# Fitting a minibinder to an NlpC/P60 domain

A proline in a surface loop is the landmark of this site on an NlpC/P60 domain-containing protein from Comamonadaceae. The structures and binding effects described here all come from computation, not from measurement.

Target sequence: MLGKAMTLLGVPYKRGGSSSETGFDCSGFVRHIYETSVGRLLPRRADEQAKTTEKIERNDLNPGDLVFFNTMRRTFSHVGIYIGDGKFIHAPSAGKAVRVDDLRAAYWTKRFTGARRVQEPLTTDPTNP

Starting minibinder: QLSARERAEALQRFAREDPRGALDFMRRNGILPASFDESRSRNPAMTARVIAPAYGELLISRERERLQ

Modelled complex:
Amino acid sequence: MLGKAMTLLGVPYKRGGSSSETGFDCSGFVRHIYETSVGRLLPRRADEQAKTTEKIERNDLNPGDLVFFNTMRRTFSHVGIYIGDGKFIHAPSAGKAVRVDDLRAAYWTKRFTGARRVQEPLTTDPTNP
Amino acid sequence: QLSARERAEALQRFAREDPRGALDFMRRNGILPASFDESRSRNPAMTARVIAPAYGELLISRERERLQ
């Protein structure tokens, strides 16, 4: 495993292209990540993504969970992926660079709407598609 | 020297092939917090496969911004 990890970091691998080449909006980024990584098809709109995921408490966030915000007077109108330590990664608007922001920053704290978890039973095990 | 895209793709492949090893690697290298406890994860493979490409897109975006 360790030798394989070193090989992976040192060997060029080109597949799937950069999704930043075409640009993302917030929910398109989340949809792309979950669809291409684990095959889970999430809805296109952020508010629908919230409806199809398990509500969790902010204190129960783990890396991979979804964080939602009210931007421009719409609940669940913005979404990102929590990466730990109060940080989340998101596409802030269509065509804008993917970036990291902090849930504890005043702007995001004021707008936080909820935390959600994408549910299994989706698996990466080939014997259980 | 590997580009951001090449590093992102390598990390994604690692997460697919050895999810628990990838989580450990990411914790040790600050991609995930040191407090992350993979033994409490209900689906470490899913976590690894989600975080790796999300972090990969961040790397690509940061490299693109620096080149501007």

That proline, target Pro63, is surrounded by binder Leu32, Phe36, Thr47 and Ile51. The binder's third helix runs across target Val38, Tyr34 and Ile33 toward Val98, while its first helix lies against target Leu8, Leu9 and Tyr13. Each candidate edits the working design, meaning the best binder so far, and is compared with it.

## 1. Candidate R13Y

What happens when R13Y puts an aromatic ring in the first helix?

Result: Computed binding goes down. Binder Arg13 rests against target Leu8 and Tyr13, whereas the candidate cannot be placed reliably. A rigid ring may fit there less easily than a flexible arginine.

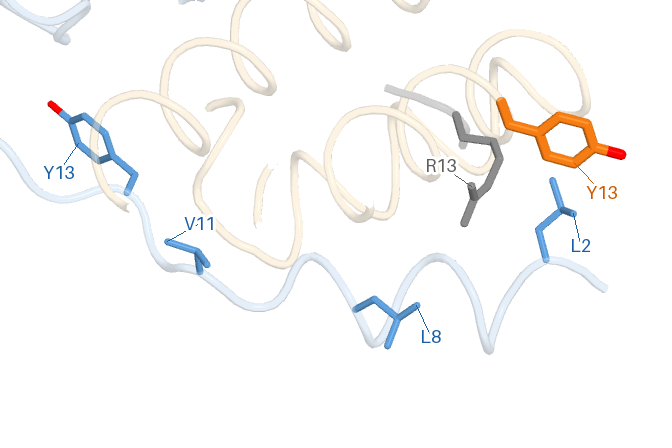
R13Y near target Leu8, Val11 and Tyr13, with the old side chain gray, the new one orange and target residues blue. Dashes in these pictures mark polar contacts in a single prediction; a bond that most other predictions lack is treated as absent in the text.

## 2. Candidate R16V + M46Y

How does the binder respond to R16V + M46Y, in its first and third helices?

Result: The calculation strongly disfavors the pair. Binder Arg16 has no lasting contact, but Met46 nestles among target Tyr34, Val38, Val118 and Glu120. Tyrosine may be too broad for that space, although the candidate's position is uncertain and either edit could be responsible.

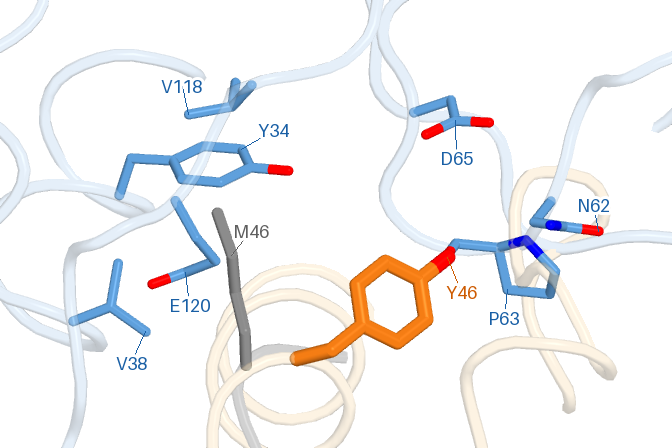
M46Y, overlaid on the earlier pose, among target Tyr34, Val38, Val118 and Glu120.

## 3. Candidate F14N + S61F

What if F14N + S61F removes a ring from the first helix and adds one to the third?

Result: The predicted effect is negative. Binder Ser61 touches target Ala97 and Val98 and hydrogen-bonds to the Val98 backbone, which a phenylalanine side chain cannot do. Binder Phe14 does not engage the target but might support the fold. No dependable arrangement emerges.

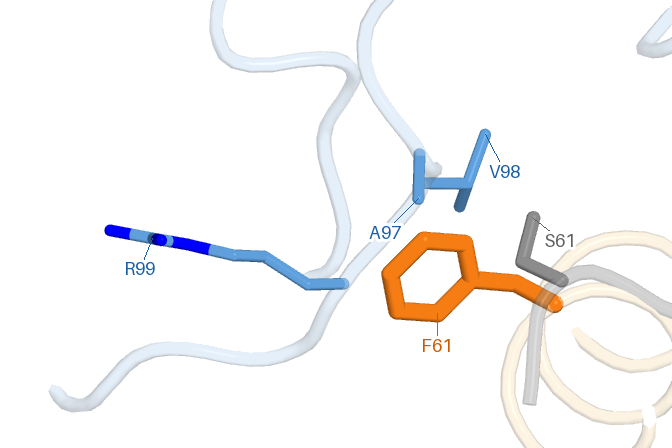
S61F, overlaid on the earlier pose, beside target Ala97, Val98 and Arg99.

## 4. Candidate E9L + S41V

What comes of E9L + S41V, which makes a first-helix position and a loop position hydrophobic?

Result: Computed binding goes up sharply, and both edits enter the working design. Binder Glu9 lies against target Tyr13 and hydrogen-bonds to the Arg15 backbone, while its leucine replacement holds no contact. Binder Val41 just grazes target Asn62, where serine had no partner.

The binder also shifts, losing further first-helix contacts with target Ser18, Leu8 and Tyr13. The contacts do not explain the gain.

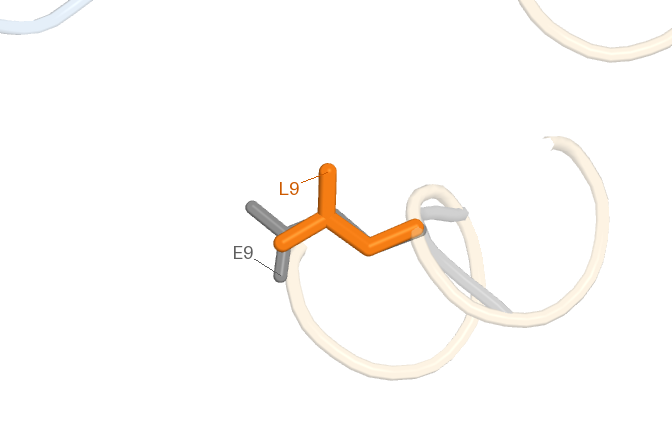
E9L, with the old binder overlaid on the new pose and no target residue near enough to draw.

## 5. Candidate Q12E + E38M + S61Q

How does Q12E + E38M + S61Q fare, spanning the first helix, a loop and the third helix?

Result: It is far inferior by the score. Of these binder positions, only Ser61 engages the target, touching Ala97 and bonding to the Val98 backbone. The candidate has no trustworthy placement, and this comparison cannot separate the edits.

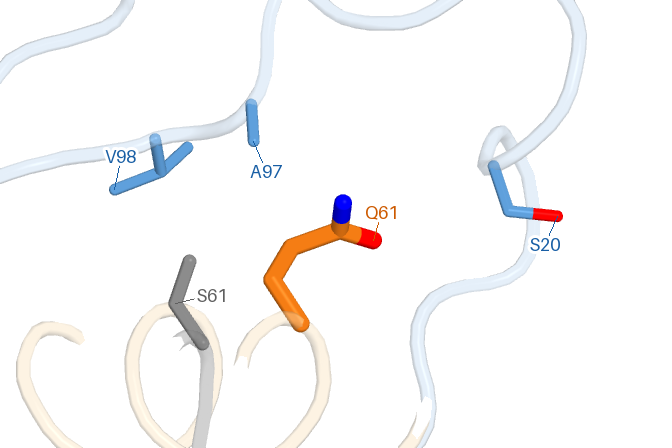
S61Q near target Ser20, Ala97 and Val98.

## 6. Candidate S61Q

What does S61Q do alone?

Result: It is expected to reduce affinity greatly, so this edit suffices for a large loss. The binder's placement is again uncertain. Glutamine can form hydrogen bonds, but it is probably too long for a spot where serine already reaches the target's Val98 backbone.

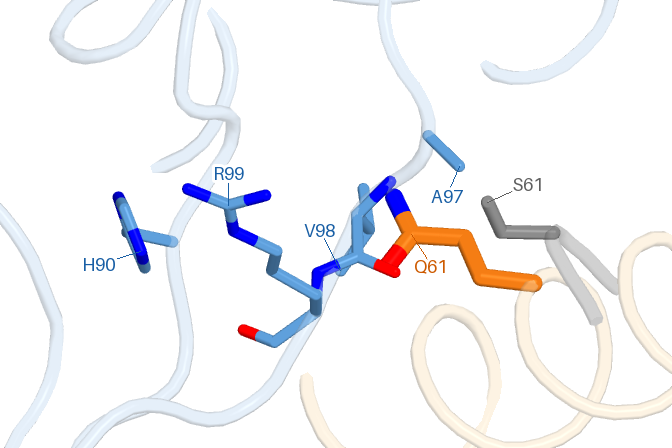
S61Q, overlaid on the earlier pose, near target His90, Ala97, Val98 and Arg99.

## 7. Candidate Q12K + R16F

What follows from Q12K + R16F, both in the first helix?

Result: Computed binding drops steeply. Neither original residue holds on to the target, and the candidate finds no clear position, so the contacts offer no explanation.

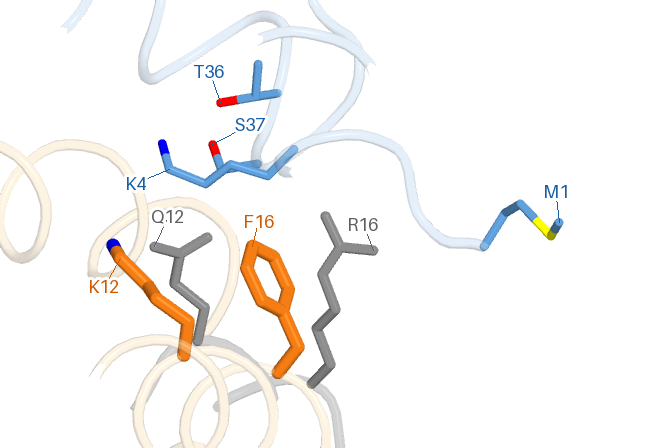
Q12K + R16F, overlaid on the earlier pose, with target Met1, Lys4, Thr36 and Ser37.

## 8. Candidate R16E + M46R + E57A

What happens when R16E + M46R + E57A redistributes charge over the first and third helices?

Result: The calculation strongly favors it, and all three edits join the working design. Binder Met46 sits among target Tyr34, Val38, Val118 and Glu120. Arginine keeps the Val38 and Glu120 contacts and adds a salt bridge to Glu120 and a hydrogen bond to the Val118 backbone. Its aliphatic stem and charged tip plausibly suit this mixed surface.

Binder Ala57 retains glutamate's contact with target Phe29 but not Phe24, and position 16 stays unengaged. The binder moves, bringing its Arg5 against target Tyr13. No single edit can be credited.

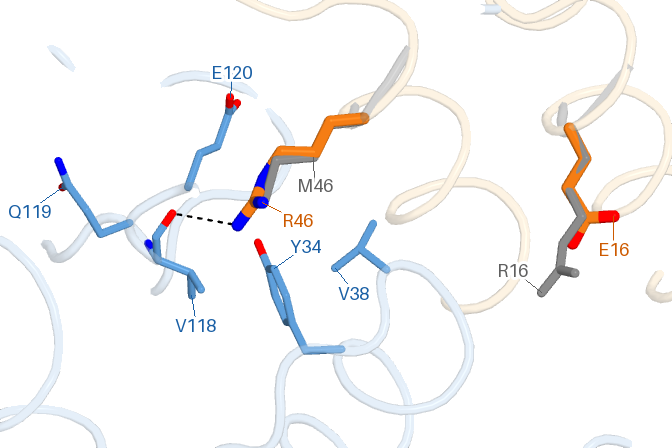
M46R + R16E, with the old binder overlaid on the new pose, and target Tyr34, Val38, Val118 and Glu120.

## 9. Candidate S61Q

How does S61Q behave in this new working design?

Result: The predicted effect is strongly negative. Binder Ser61 still bonds to the target's Val98 backbone, and glutamine leaves the complex poorly defined. The apparent need for a short side chain survives the changes elsewhere.

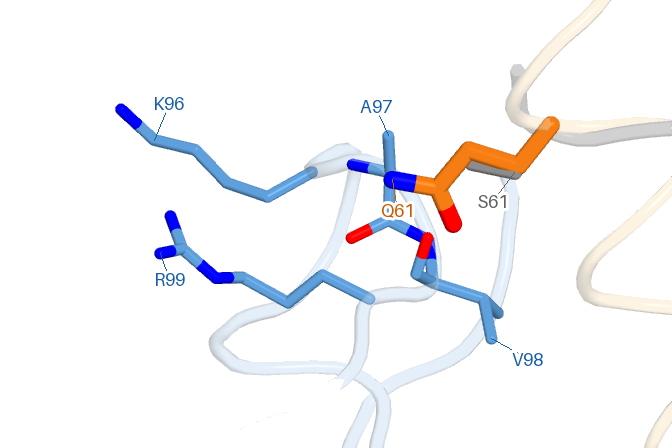
S61Q, overlaid on the earlier pose, beside target Lys96, Ala97, Val98 and Arg99.

## 10. Candidate N43E + R46E + I60L

What is the effect of N43E + R46E + I60L, in the third helix and the loop before it?

Result: Affinity is expected to fall markedly. Binder Asn43 hydrogen-bonds to target Glu120, and binder Arg46 pairs with its charge, while binder Ile60 has no partner. Two glutamates would probably repel that acidic target residue, though the edits are not isolated and the new geometry is unreliable.

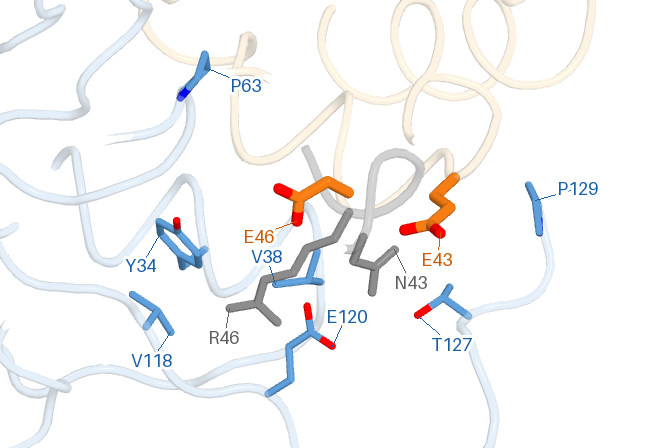
R46E + N43E, overlaid on the earlier pose, near target Val38, Pro63, Val118 and Glu120.

## 11. Candidate A10E + E63H

What if A10E + E63H adds an acid to the first helix and removes one from the third?

Result: The pair is heavily disfavored by the calculation. Neither binder position has a persistent contact in the working design, and the candidate does not settle convincingly, so the cause remains open.

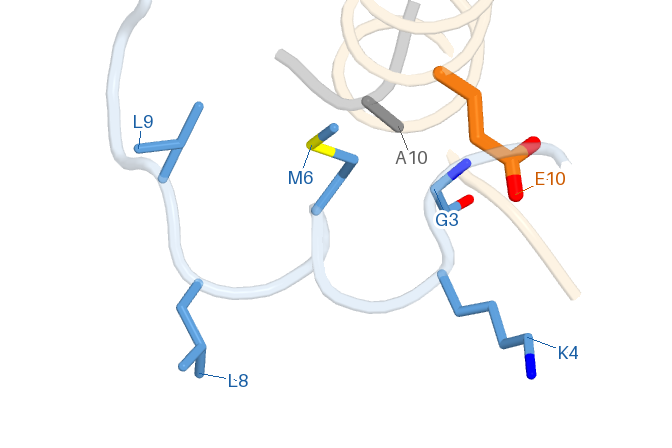
A10E near target Lys4, Met6, Leu8 and Leu9.

## 12. Candidate R28P + E63D

How do the second and third helices take R28P + E63D?

Result: Computed binding falls a long way. The binder shifts, though neither position engages the target before or after. Proline lacks the backbone hydrogen that helices use for bonding, so it might distort the second helix and the interface loop that follows.

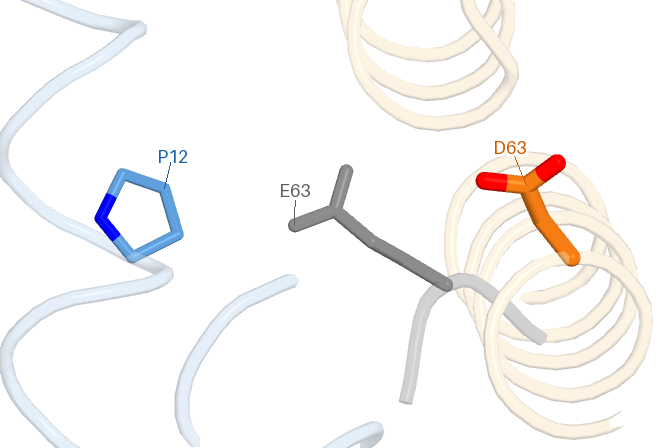
E63D near target Pro12.

## 13. Candidate A4Y + D18V

What does A4Y + D18V do in the first helix and the loop after it?

Result: By the score, it is much inferior. Binder Ala4 and Asp18 make no sustained contact, and the candidate's placement is doubtful. The interface gives no evident reason.

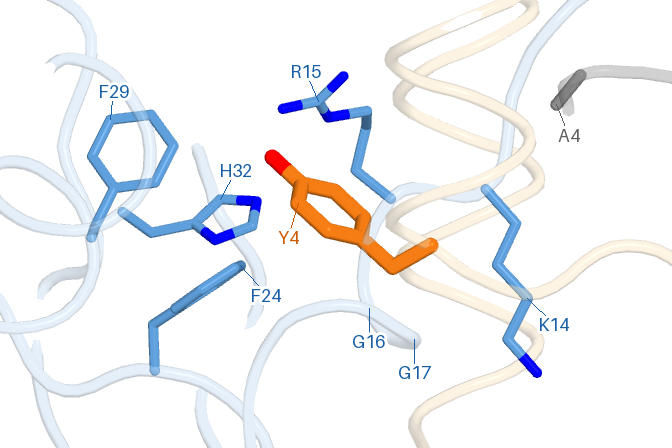
A4Y, overlaid on the earlier pose, near target Arg15, Phe24, Phe29 and His32.

## 14. Candidate L32I

Does L32I, which exchanges a loop leucine for its isomer, matter?

Result: It is expected to reduce affinity substantially. Both side chains touch target Pro63, but the binder repositions. Isoleucine branches closer to the backbone and may alter how the loop seats, so keeping a contact need not mean keeping the fit.

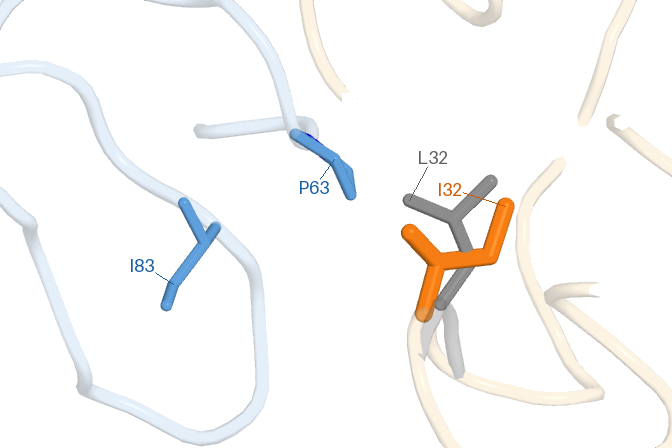
L32I, with the old binder overlaid on the new pose, beside target Pro63 and Ile83.

## 15. Candidate P53M

What happens when P53M replaces a proline in the third helix?

Result: The predicted effect is positive, and the working design takes the edit. Binder Pro53 meets only target Ile33, whereas methionine also reaches Thr36 and Ser37. As the binder adjusts, its Arg46 settles against target Val118 and its Arg49 against Ser37 and Val38, while its Arg5 leaves target Tyr13. Wider coverage of the target helix may explain the gain, as may a more regular binder helix.

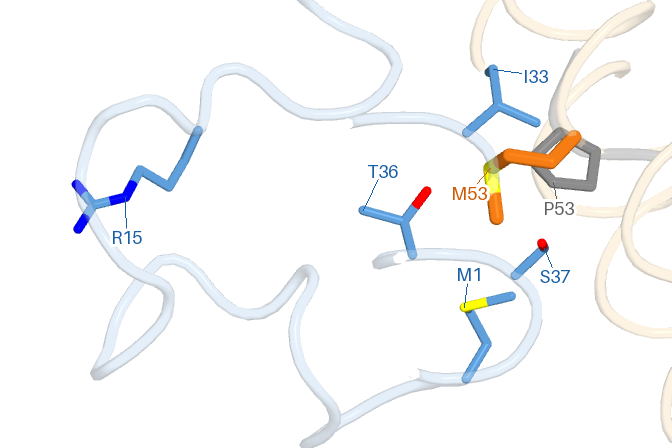
P53M beside target Ile33, Thr36 and Ser37.

## 16. Candidate P33I

And what happens when P33I replaces a proline in a loop?

Result: Computed binding goes down sharply. Binder Ile33 keeps proline's contacts with target Gly84 and Asp85 and forms a backbone-to-backbone hydrogen bond with Ile83. The shifted binder gains a salt bridge to target Asp60 and contacts with Ile89, but its Arg46 no longer presses on target Val118, nor its Ile51 on Ile83. Proline's rigidity may matter more than the added contacts.

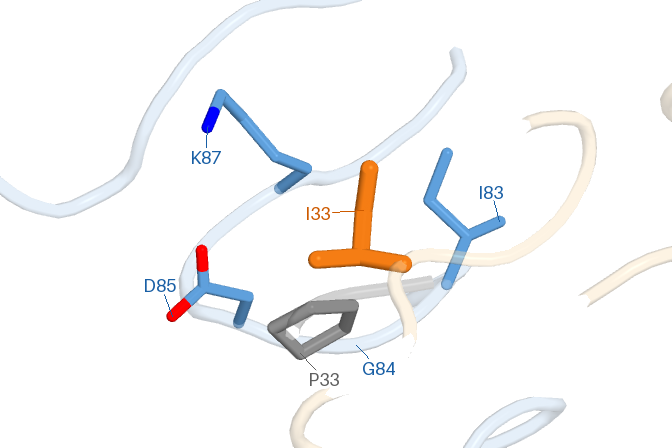
P33I beside target Ile83, Gly84, Asp85 and Lys87.

## 17. Candidate I60Q

How does I60Q, a polar substitution in the third helix, compare?

Result: Computed binding is about the same, and the working design keeps Ile60. Although the binder moves, neither side chain maintains a target contact, which is consistent with a tolerant position.

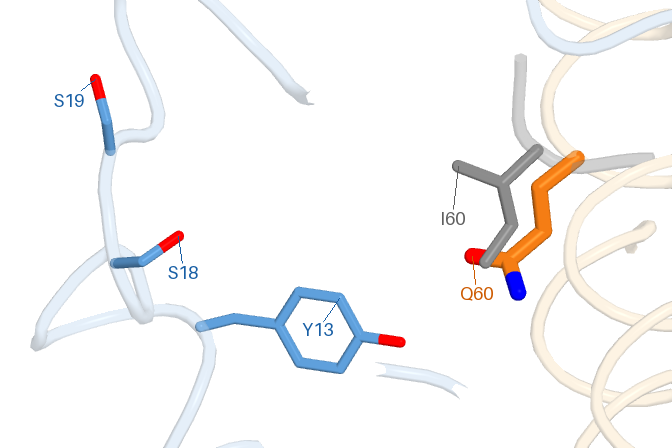
I60Q near target Tyr13, Ser18 and Ser19.

## 18. Candidate R42K + L58N

What comes of R42K + L58N, in a loop and the third helix?

Result: The calculation strongly disfavors it. Binder Arg42 lies near the like charge of target Arg117, while lysine makes no contact. Binder Leu58 covers target Val98, Arg99 and Val100, whereas asparagine, in a shifted binder, only hydrogen-bonds to the Val98 backbone. Lost hydrophobic packing is the likelier cause, but the edits are not tested apart.

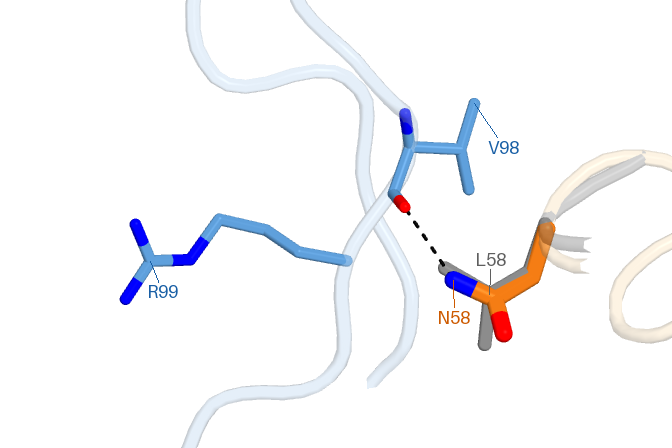
L58N, with the old binder overlaid on the new pose, beside target Val98 and Arg99.

## What this target wants from a binder

The best design overall carries E9L + R16E + S41V + M46R + P53M + E57A. It is far superior to the start by the score, and its interface is predicted with confidence.

Final sequence: QLSARERALALQRFAEEDPRGALDFMRRNGILPASFDESRVRNPARTARVIAMAYGALLISRERERLQ

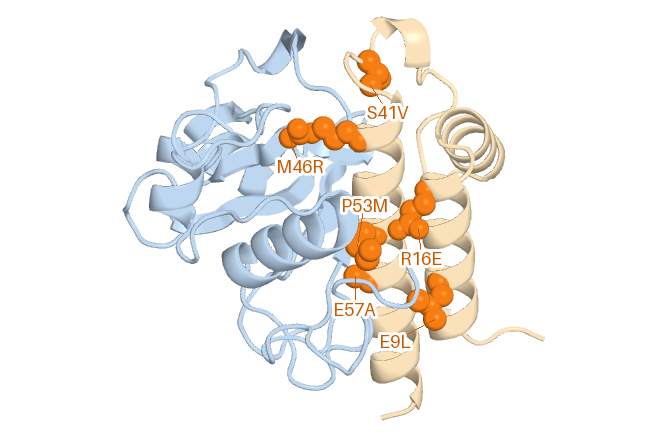
The whole final complex, with the target pale blue, the binder pale orange and side chains that differ from the start as orange spheres.

The predictions favor an interface carried by the binder's third helix and the loop before it. Binder Leu32, Phe36, Thr47 and Ile51 give target Pro63 a largely nonpolar cradle, with binder Pro33 against target Gly84 and Asp85. Binder Val50, Met53, Ala54 and Ala57 present nonpolar side chains to the target helix from Phe29 to Val38, with methionine preferred to proline at 53.

At one end, the favored design places binder Asn43 and Arg46, both hydrogen-bond donors, by target Glu120. The arginine bonds to the target's Val118 backbone, though its salt bridge does not appear in the final model. At the other end, the predictions favor hydrophobic Leu58 and small, polar Ser61 against target Val98.

The calculations argue against glutamine at binder position 61 and isoleucine at 32 or 33. On the weaker evidence of combined edits, they also discourage acids at 43 and 46, rings at 46 and 61, asparagine at 58 and proline in the second helix. Even positions without target contacts deserve care, since several candidates confined to them are strongly disfavored.